The target was a DUF4911 domain-containing protein, with this sequence: MNHQIPEKMTRMVFKVERKNINYIRNTLESYDGMALVRTLDPYKGLIEVYISPGCEKFIEELIEDLKNREGISFSKNDG

The starting binder was a nanobody, numbered sequentially along its chain: QWQLVESGGGLVQAGGSLRLSCTASGFTVRNHRMGWYRQTAGNEREWVAFILISGSTFYADSVKGRFTISRDNAKNTVYLQMNSLKPEDTAVYYCATKRYGVVSSLSWGQGTPVTVSS

In silico complex, binder last:
């Protein structure tokens, strides 16, 4: 029995400071098709990060770099 | 003034090796995410390798196992060791980084051409 397995992006939701939304989007989307950032609520600082299959480790470590080396606050939000 | 200068490109036979260098001035490579991109004629630039501030490294599938990115913080230099070169690796190779804390495009060097002959 053949079953079509759709390619699925990993979705993460974060609360960030409003002033950093554009910088976060610019940074995460710079890496050619690895991630897409959408803003759920610009006033509350809620963003979605959609990660292409196979890019999860890179994007997660890039977020850790933003947190630990640039001091950017991310609070994980499942939804 | 931030500057990136690539060197080490040239003509090499298929199966050969080259080491590219990217020396930075105006900032410390240790504190920045650094990468290598390449561009072939008629195509967009494509990423090749990244090294994050943490030191973690990542590679495009087409170069995994053949290329190694590294950095020498004492020389403020990032390297790309390219082994088992193929004609399809022929491109201009660019070192790149992003400025801290601002929305910006990547900062690039002038590039170093690599030609791999069959």
């Amino acid at each position: 029995m053949n079953h079509q397995i759709p390619e699925k992006m990993t979705r993460m939701v974060f609360k960030v400071e409003r002033k950093n939304i554009n910088y976060i989007r610019n940074t995460l989307e710079s890496y050619d098709g690895m991630a897409l950032v959408r803003t759920l609520d610009p006033y509350k600082g809620l963003i979605e990060v959609y990660i292409s299959p196979g890019c999860e480790k890179f994007i997660e470590e890039l977020i850790e770099d933003l947190k630990n080396r640039e001091g950017i606050s991310f609070s994980k939000n499942d939804g | 003034q931030w500057q990136l200068v690539e060197s080490g490109g040239g003509l090499v036979q298929a199966g050969g090796s080259l080491r590219l260098s990217c020396t930075a001035s105006g900032f410390t490579v240790r504190n920045h995410r650094m990468g290598w991109y390449r561009q072939t004629a008629g195509n967009e630039r494509e990423w090749v390798a990244f090294i994050l501030i943490s030191g973690s490294t990542f590679y495009a599938d087409s170069v995994k196992g053949r290329f190694t990115i590294s950095r020498d913080n004492a020389k403020n230099t990032v390297y790309l060791q390219m082994n088992s070169l193929k004609p399809e690796d022929t491109a201009v190779y660019y070192c790149a980084t992003k400025r801290y804390g601002v929305v910006s495009s990547l900062s690039w060097g002038q590039g170093t051409p690599v030609t791999v002959s069959s």

Every complex described here was modelled, so structures and binding outcomes alike were predictions rather than measurements.

With threonine in place of the binder's Asn31, the first design likely ranked below the starting nanobody as a binder. This CDR1 asparagine had made no lasting contact with the target, yet the variant could not be placed with confidence. The contacts did not explain the loss, and asparagine stayed.

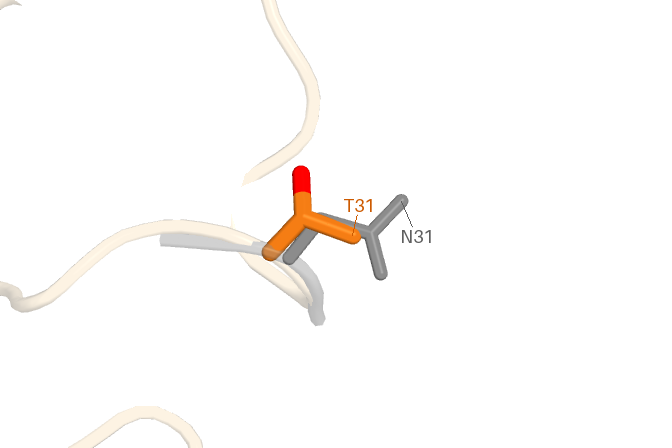
Threonine in place of binder Asn31, with the old side chain gray and the new one orange; target residues, blue in close-ups, were too distant to draw. Dashes in these pictures mark polar contacts in a single prediction; the text counts only contacts that most of the models share.

In the presence of arginine in place of Phe50 and leucine in place of Ser56, both in CDR2, predicted binding appeared greatly diminished. Phe50 had rested against the target's Tyr31 and Phe58, while Ser56 had hydrogen bonded to its Glu61. No reliable complex emerged. Putting a charge among aromatic rings and removing a polar partner from a glutamate could each have been costly, and both mutations were dropped.

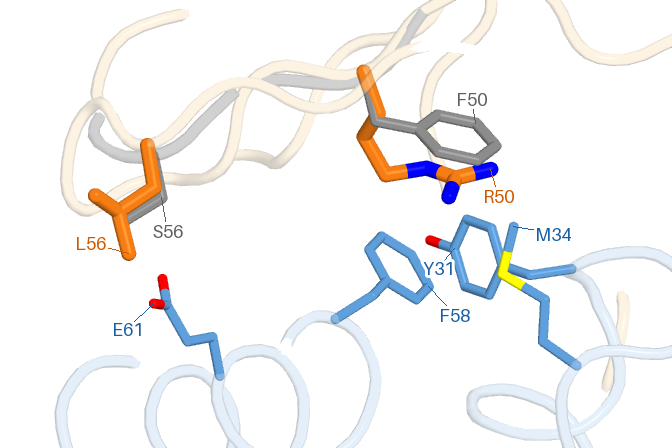
Arginine and leucine in place of binder Phe50 and Ser56, overlaid on the earlier pose beside target Tyr31, Met34, Phe58 and Glu61.

As a variant of the starting nanobody, the design with arginine in place of Ser56 was predicted to be a far weaker binder. Arginine might have turned the hydrogen bond to target Glu61 into a salt bridge, but this design found no convincing position on the target. A complementary charge was not enough in this sequence, and the starting design stood.

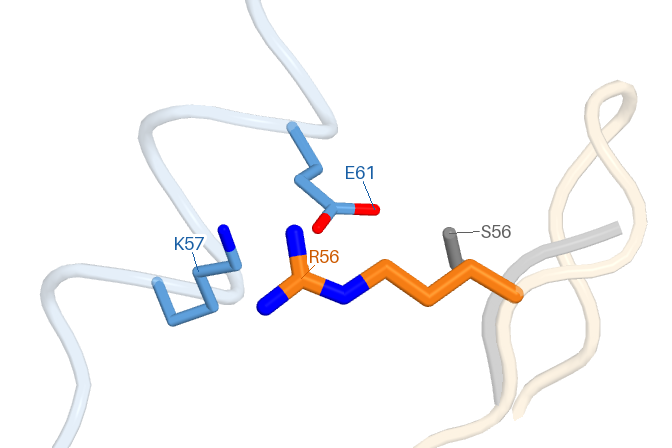
Arginine in place of binder Ser56, overlaid on the earlier pose near target Lys57 and Glu61.

Following the introduction of tyrosine in place of the binder's Phe58, the target was expected to be bound much worse. The original CDR2 ring had lain against the target's Lys57, Phe58 and Glu61. Tyrosine added only a hydroxyl, yet the binding arrangement became uncertain, for no reason evident in the contacts. The design was set aside.

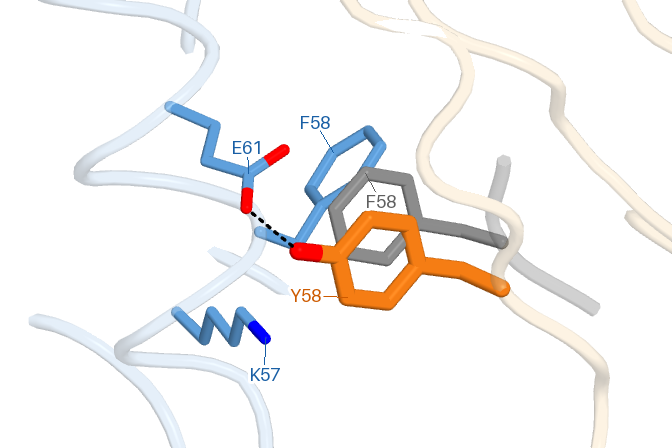
Tyrosine in place of binder Phe58, beside target Lys57, Phe58 and Glu61.

Binding was next evaluated for phenylalanine in place of Leu52 and glycine in place of Ser104, which together helped predicted binding. In CDR2, leucine had touched the target's Glu61 and Leu62, and the larger ring also reached its Phe58. In CDR3, glycine preserved the backbone hydrogen bond to target Asn26, which needed no side chain.

Elsewhere, binder Ile53 and Ser54 lost their backbone hydrogen bonds to target Asp65, while Ser54 gained a bond to target Glu61 and binder Arg33 gained one to target Tyr31. Fuller coverage of a hydrophobic helix face was a plausible explanation, although neither mutation was tested alone. Both were carried forward as the best design so far.

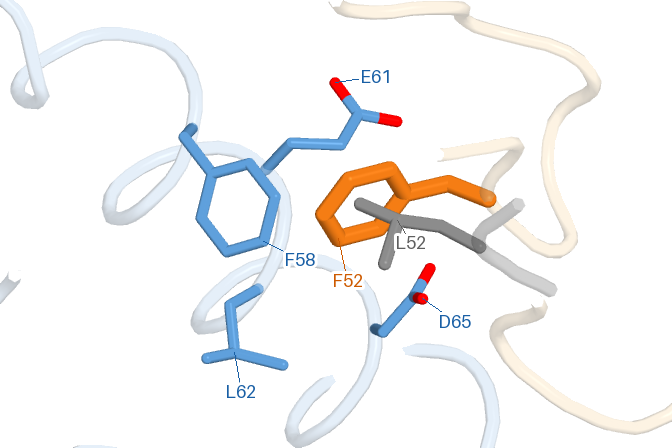
Phenylalanine in place of binder Leu52, with target Phe58, Glu61, Leu62 and Asp65.

With arginine in place of Ser56 on this new background, the binder likely ranked above the best design so far. Where serine had offered a hydrogen bond, arginine lay along target Glu61 and formed a salt bridge with it. The backbone of binder Gly104 also gained a hydrogen bond to target Ser30. The same mutation had been very harmful earlier, so the changes at 52 and 104 had presumably created a setting in which the charge could be used. Arginine was kept.

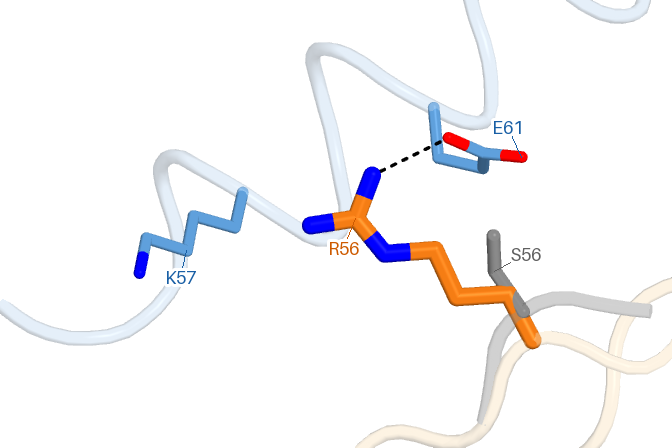
Arginine in place of binder Ser56, near target Lys57 and Glu61.

In the presence of tyrosine in place of the binder's Phe58, added to that design, modelled binding appeared enhanced. The ring held its contacts with target Lys57, Phe58 and Glu61, and now also hydrogen bonded to Glu61. Nearby, binder Trp47 reached target Cys55, and binder Phe50 reached target Met34. Again a harmful mutation had become useful, perhaps because the remodelled CDR2 positioned the hydroxyl toward a partner. Tyrosine joined the best design so far.

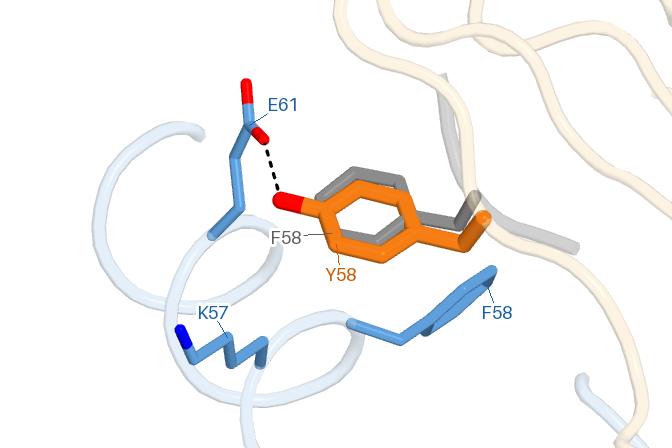
Tyrosine in place of binder Phe58, with target Lys57, Phe58 and Glu61.

As a variant of the best design so far, the design with leucine in place of Arg33 and valine in place of Ile53 was a weaker predicted binder. From CDR1, Arg33 had formed a salt bridge with target Asp65, hydrogen bonded to its Tyr31 and leaned on its Leu62. Leucine merely rested against Tyr31, whereas valine preserved the CDR2 contact with target Arg69. The framework's Tyr37 also lost a hydrogen bond to the backbone of target Asp32. Losing the arginine seemed the likelier cause, but the mutations were not separated, and neither was kept.

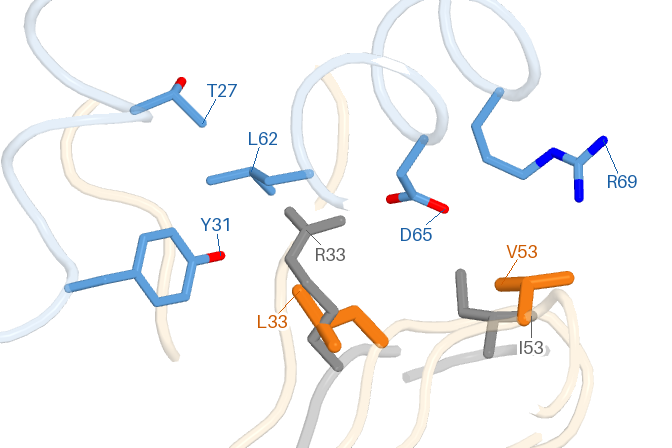
Leucine and valine in place of binder Arg33 and Ile53, with target Tyr31, Leu62, Asp65 and Arg69.

Following the introduction of serine in place of Arg56 and arginine in place of Lys98, the target was expected to be bound far worse. Serine removed the charge that had paired with target Glu61. In CDR3, Lys98 had hydrogen bonded to target Asn26 and touched its Ser30, where a broader arginine may have fitted poorly. The modelled complex was too uncertain to show new contacts, and the pair was discarded with the blame unresolved.

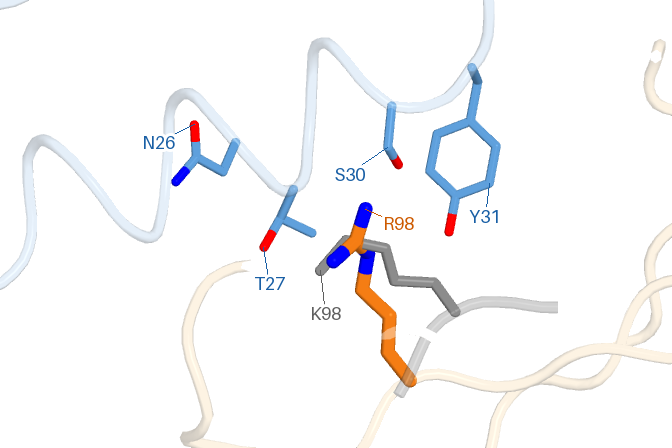
Arginine in place of binder Lys98, near target Asn26, Thr27, Ser30 and Tyr31.

Binding was evaluated for asparagine in place of Val103, which badly hurt predicted binding. This CDR3 valine had nestled against Tyr23 and Asn26 on a target helix. Asparagine, similar in size but polar, left the binder without a dependable placement, suggesting that the spot favored a nonpolar surface. Valine stayed.

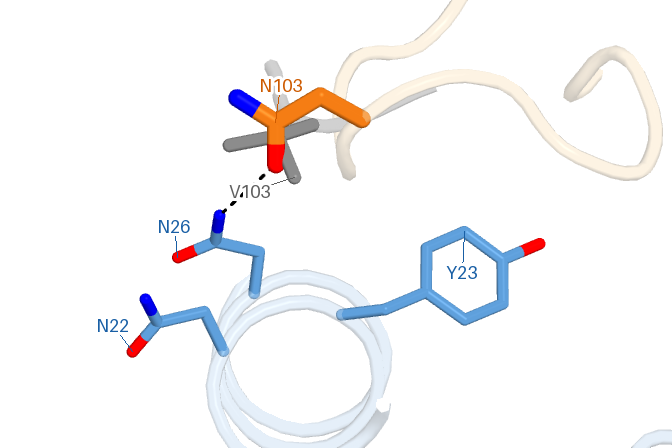
Asparagine in place of binder Val103, beside target Asn22, Tyr23 and Asn26.

What glutamine in place of Lys98 produced was much weaker computed binding. Glutamine could in principle have replaced the lysine's hydrogen bond to target Asn26, but no trustworthy arrangement was found. Taken with the less conclusive arginine design, this hinted that lysine's particular reach and compact charged tip mattered. Lysine was retained.

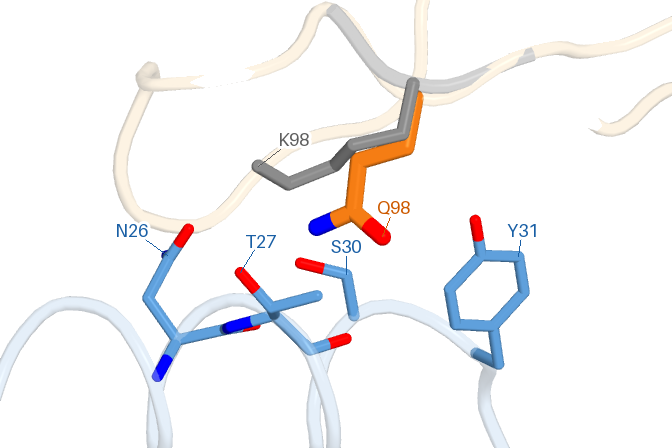
Glutamine in place of binder Lys98, overlaid on the earlier pose near target Asn26, Thr27, Ser30 and Tyr31.

With proline in place of Arg33 and serine in place of Val102, the binder likely ranked far below the best design so far. Proline only grazed target Tyr31 and Asp65, giving up the arginine's hydrogen bond and salt bridge. Position 102 in CDR3 just brushed target Tyr23 and Asn26 with either side chain. Binder Tyr100 picked up a hydrogen bond to Asp65, evidently too little compensation. Suspicion again fell on position 33, without proof, and both mutations were dropped.

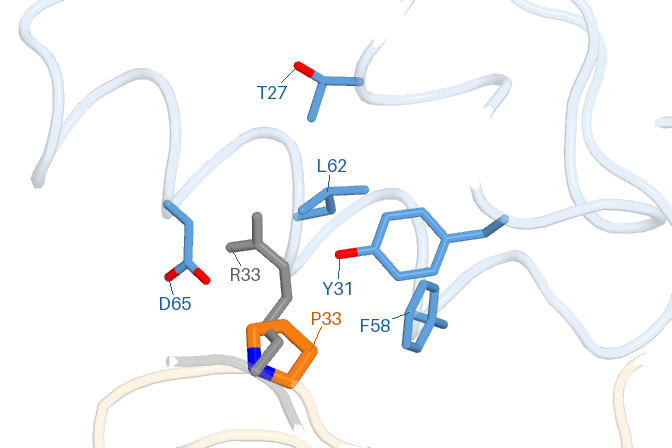
Proline in place of binder Arg33, with target Tyr31, Phe58, Leu62 and Asp65.

In the presence of lysine in place of Ser54, predicted binding appeared sharply diminished. The small CDR2 serine had hydrogen bonded to target Glu61, while lysine, despite its attractive charge, found no consistent partner. It was probably too long and flexible for this close approach, so serine stayed.

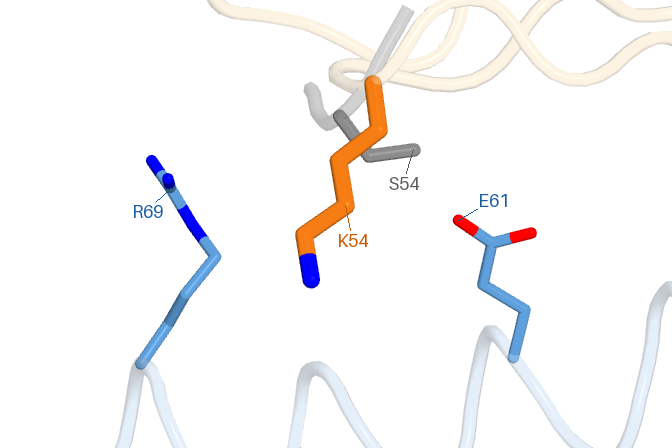
Lysine in place of binder Ser54, near target Glu61 and Arg69.

As a variant of the best design so far, the design with arginine in place of Ser54 was a weaker binder in the prediction. Arginine did form a salt bridge with target Glu61, which may explain why it cost less than lysine. However, binder Tyr37 lost its bond to target Asp32, and binder Phe50 lost touch with target Met34. Accommodating a long side chain here seemed to disturb the fit elsewhere, and it was not adopted.

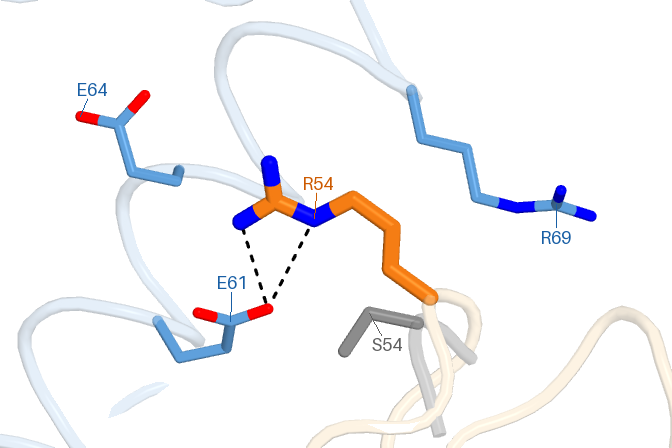
Arginine in place of binder Ser54, near target Glu61, Glu64 and Arg69.

Following the introduction of proline in place of Gly101, the target was expected to be bound much worse. The glycine backbone in CDR3 had hydrogen bonded to target Tyr23, whereas proline only skimmed the target's Arg69 and Glu70. The binder shifted, drawing its Arg33 off target Leu62 and bringing its Arg56 near the like charge of target Lys57. Proline's rigid ring and missing amide hydrogen probably did not suit this loop, and glycine was kept.

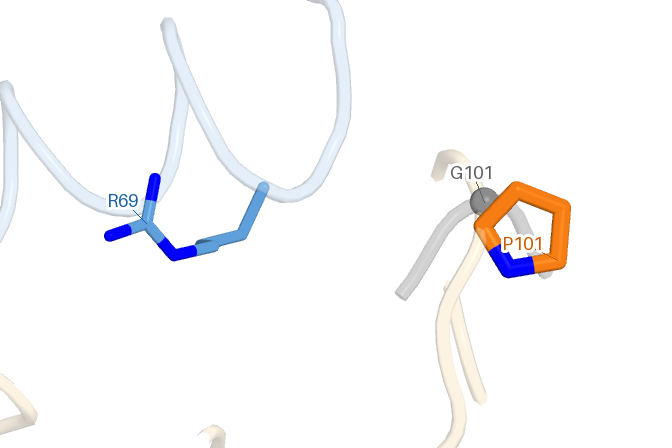
Proline in place of binder Gly101, with the earlier binder overlaid on the new pose near target Arg69.

Binding was evaluated for histidine in place of both Arg56 and Leu106, which hurt predicted binding. His56 still touched target Glu61, but with a hydrogen bond instead of a salt bridge. In CDR3, His106 met target Ser30 and Tyr31 just as leucine had. Hydrogen bonds from binder Tyr37 to target Asp32 and from binder Gly104 to Ser30 disappeared. Either the lost charge pair or the more polar residue at 106 could have contributed, and neither mutation was retained.

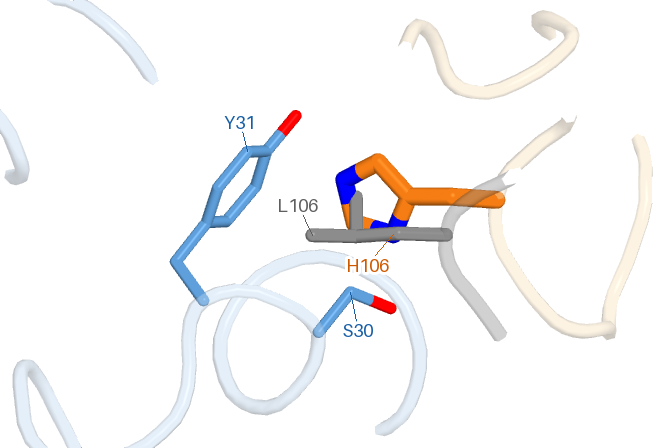
Histidine in place of binder Leu106, beside target Ser30 and Tyr31.

What threonine in place of Phe52 produced was far weaker modelled binding. The ring had spanned target Phe58, Glu61 and Leu62, and without it the binder had no well-defined position. A small polar side chain presumably covered this patch less well than either phenylalanine or the original leucine. Phenylalanine stayed.

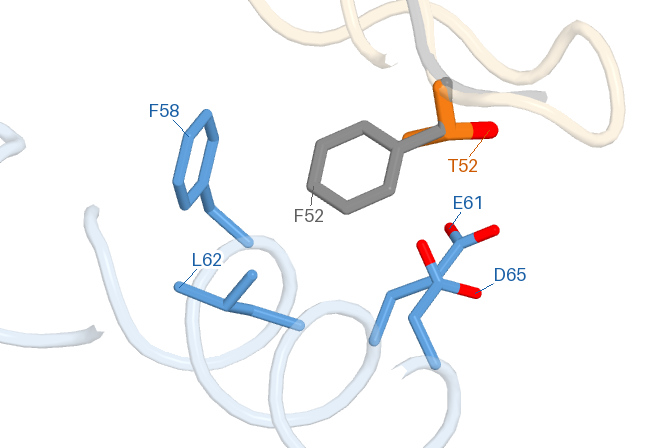
Threonine in place of binder Phe52, overlaid on the earlier pose with target Phe58, Glu61, Leu62 and Asp65.

The best design overall carried phenylalanine in place of Leu52, arginine in place of Ser56, tyrosine in place of Phe58 and glycine in place of Ser104. It was predicted to bind far better than the starting nanobody, with moderate confidence in the modelled interface.

Its sequence was: QWQLVESGGGLVQAGGSLRLSCTASGFTVRNHRMGWYRQTAGNEREWVAFIFISGRTYYADSVKGRFTISRDNAKNTVYLQMNSLKPEDTAVYYCATKRYGVVGSLSWGQGTPVTVSS

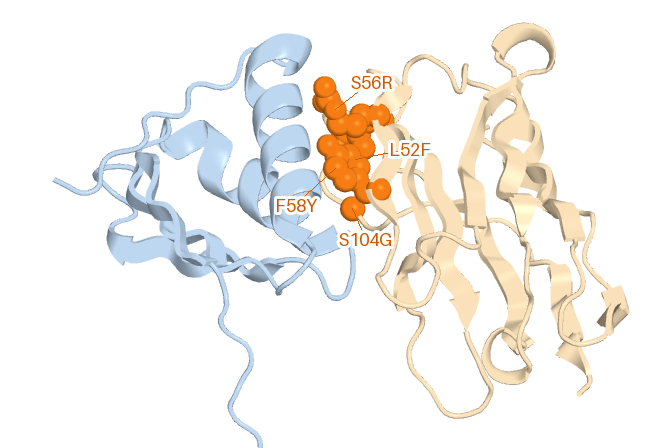
The whole final complex, with the target pale blue, the binder pale orange and the side chains that differed from the start as orange spheres.

What the predictions favored against this target was, first, an aromatic face. The binder's Trp47, Phe50, Phe52 and Tyr58 together covered the target's Tyr31, Met34, Cys55, Phe58 and Leu62. Beside that patch, target Glu61 was best served by a small serine at binder position 54, an arginine at 56 and a tyrosine at 58. The last two helped only in designs that already had Phe52 and Gly104, so a mutation's value depended on the surrounding sequence.

The predictions also favored keeping Arg33 opposite target Asp65, although that evidence came from paired mutations. Along the target helix from Tyr23 to Ser30, they favored a CDR3 with lysine at 98, nonpolar side chains at 103 and possibly 106, and glycines at 101 and 104 bonding through the backbone. The things to avoid were proline at 101, small polar replacements at 52 or 103, glutamine at 98, and long basic side chains at 54, where even a new salt bridge came with weaker predicted binding.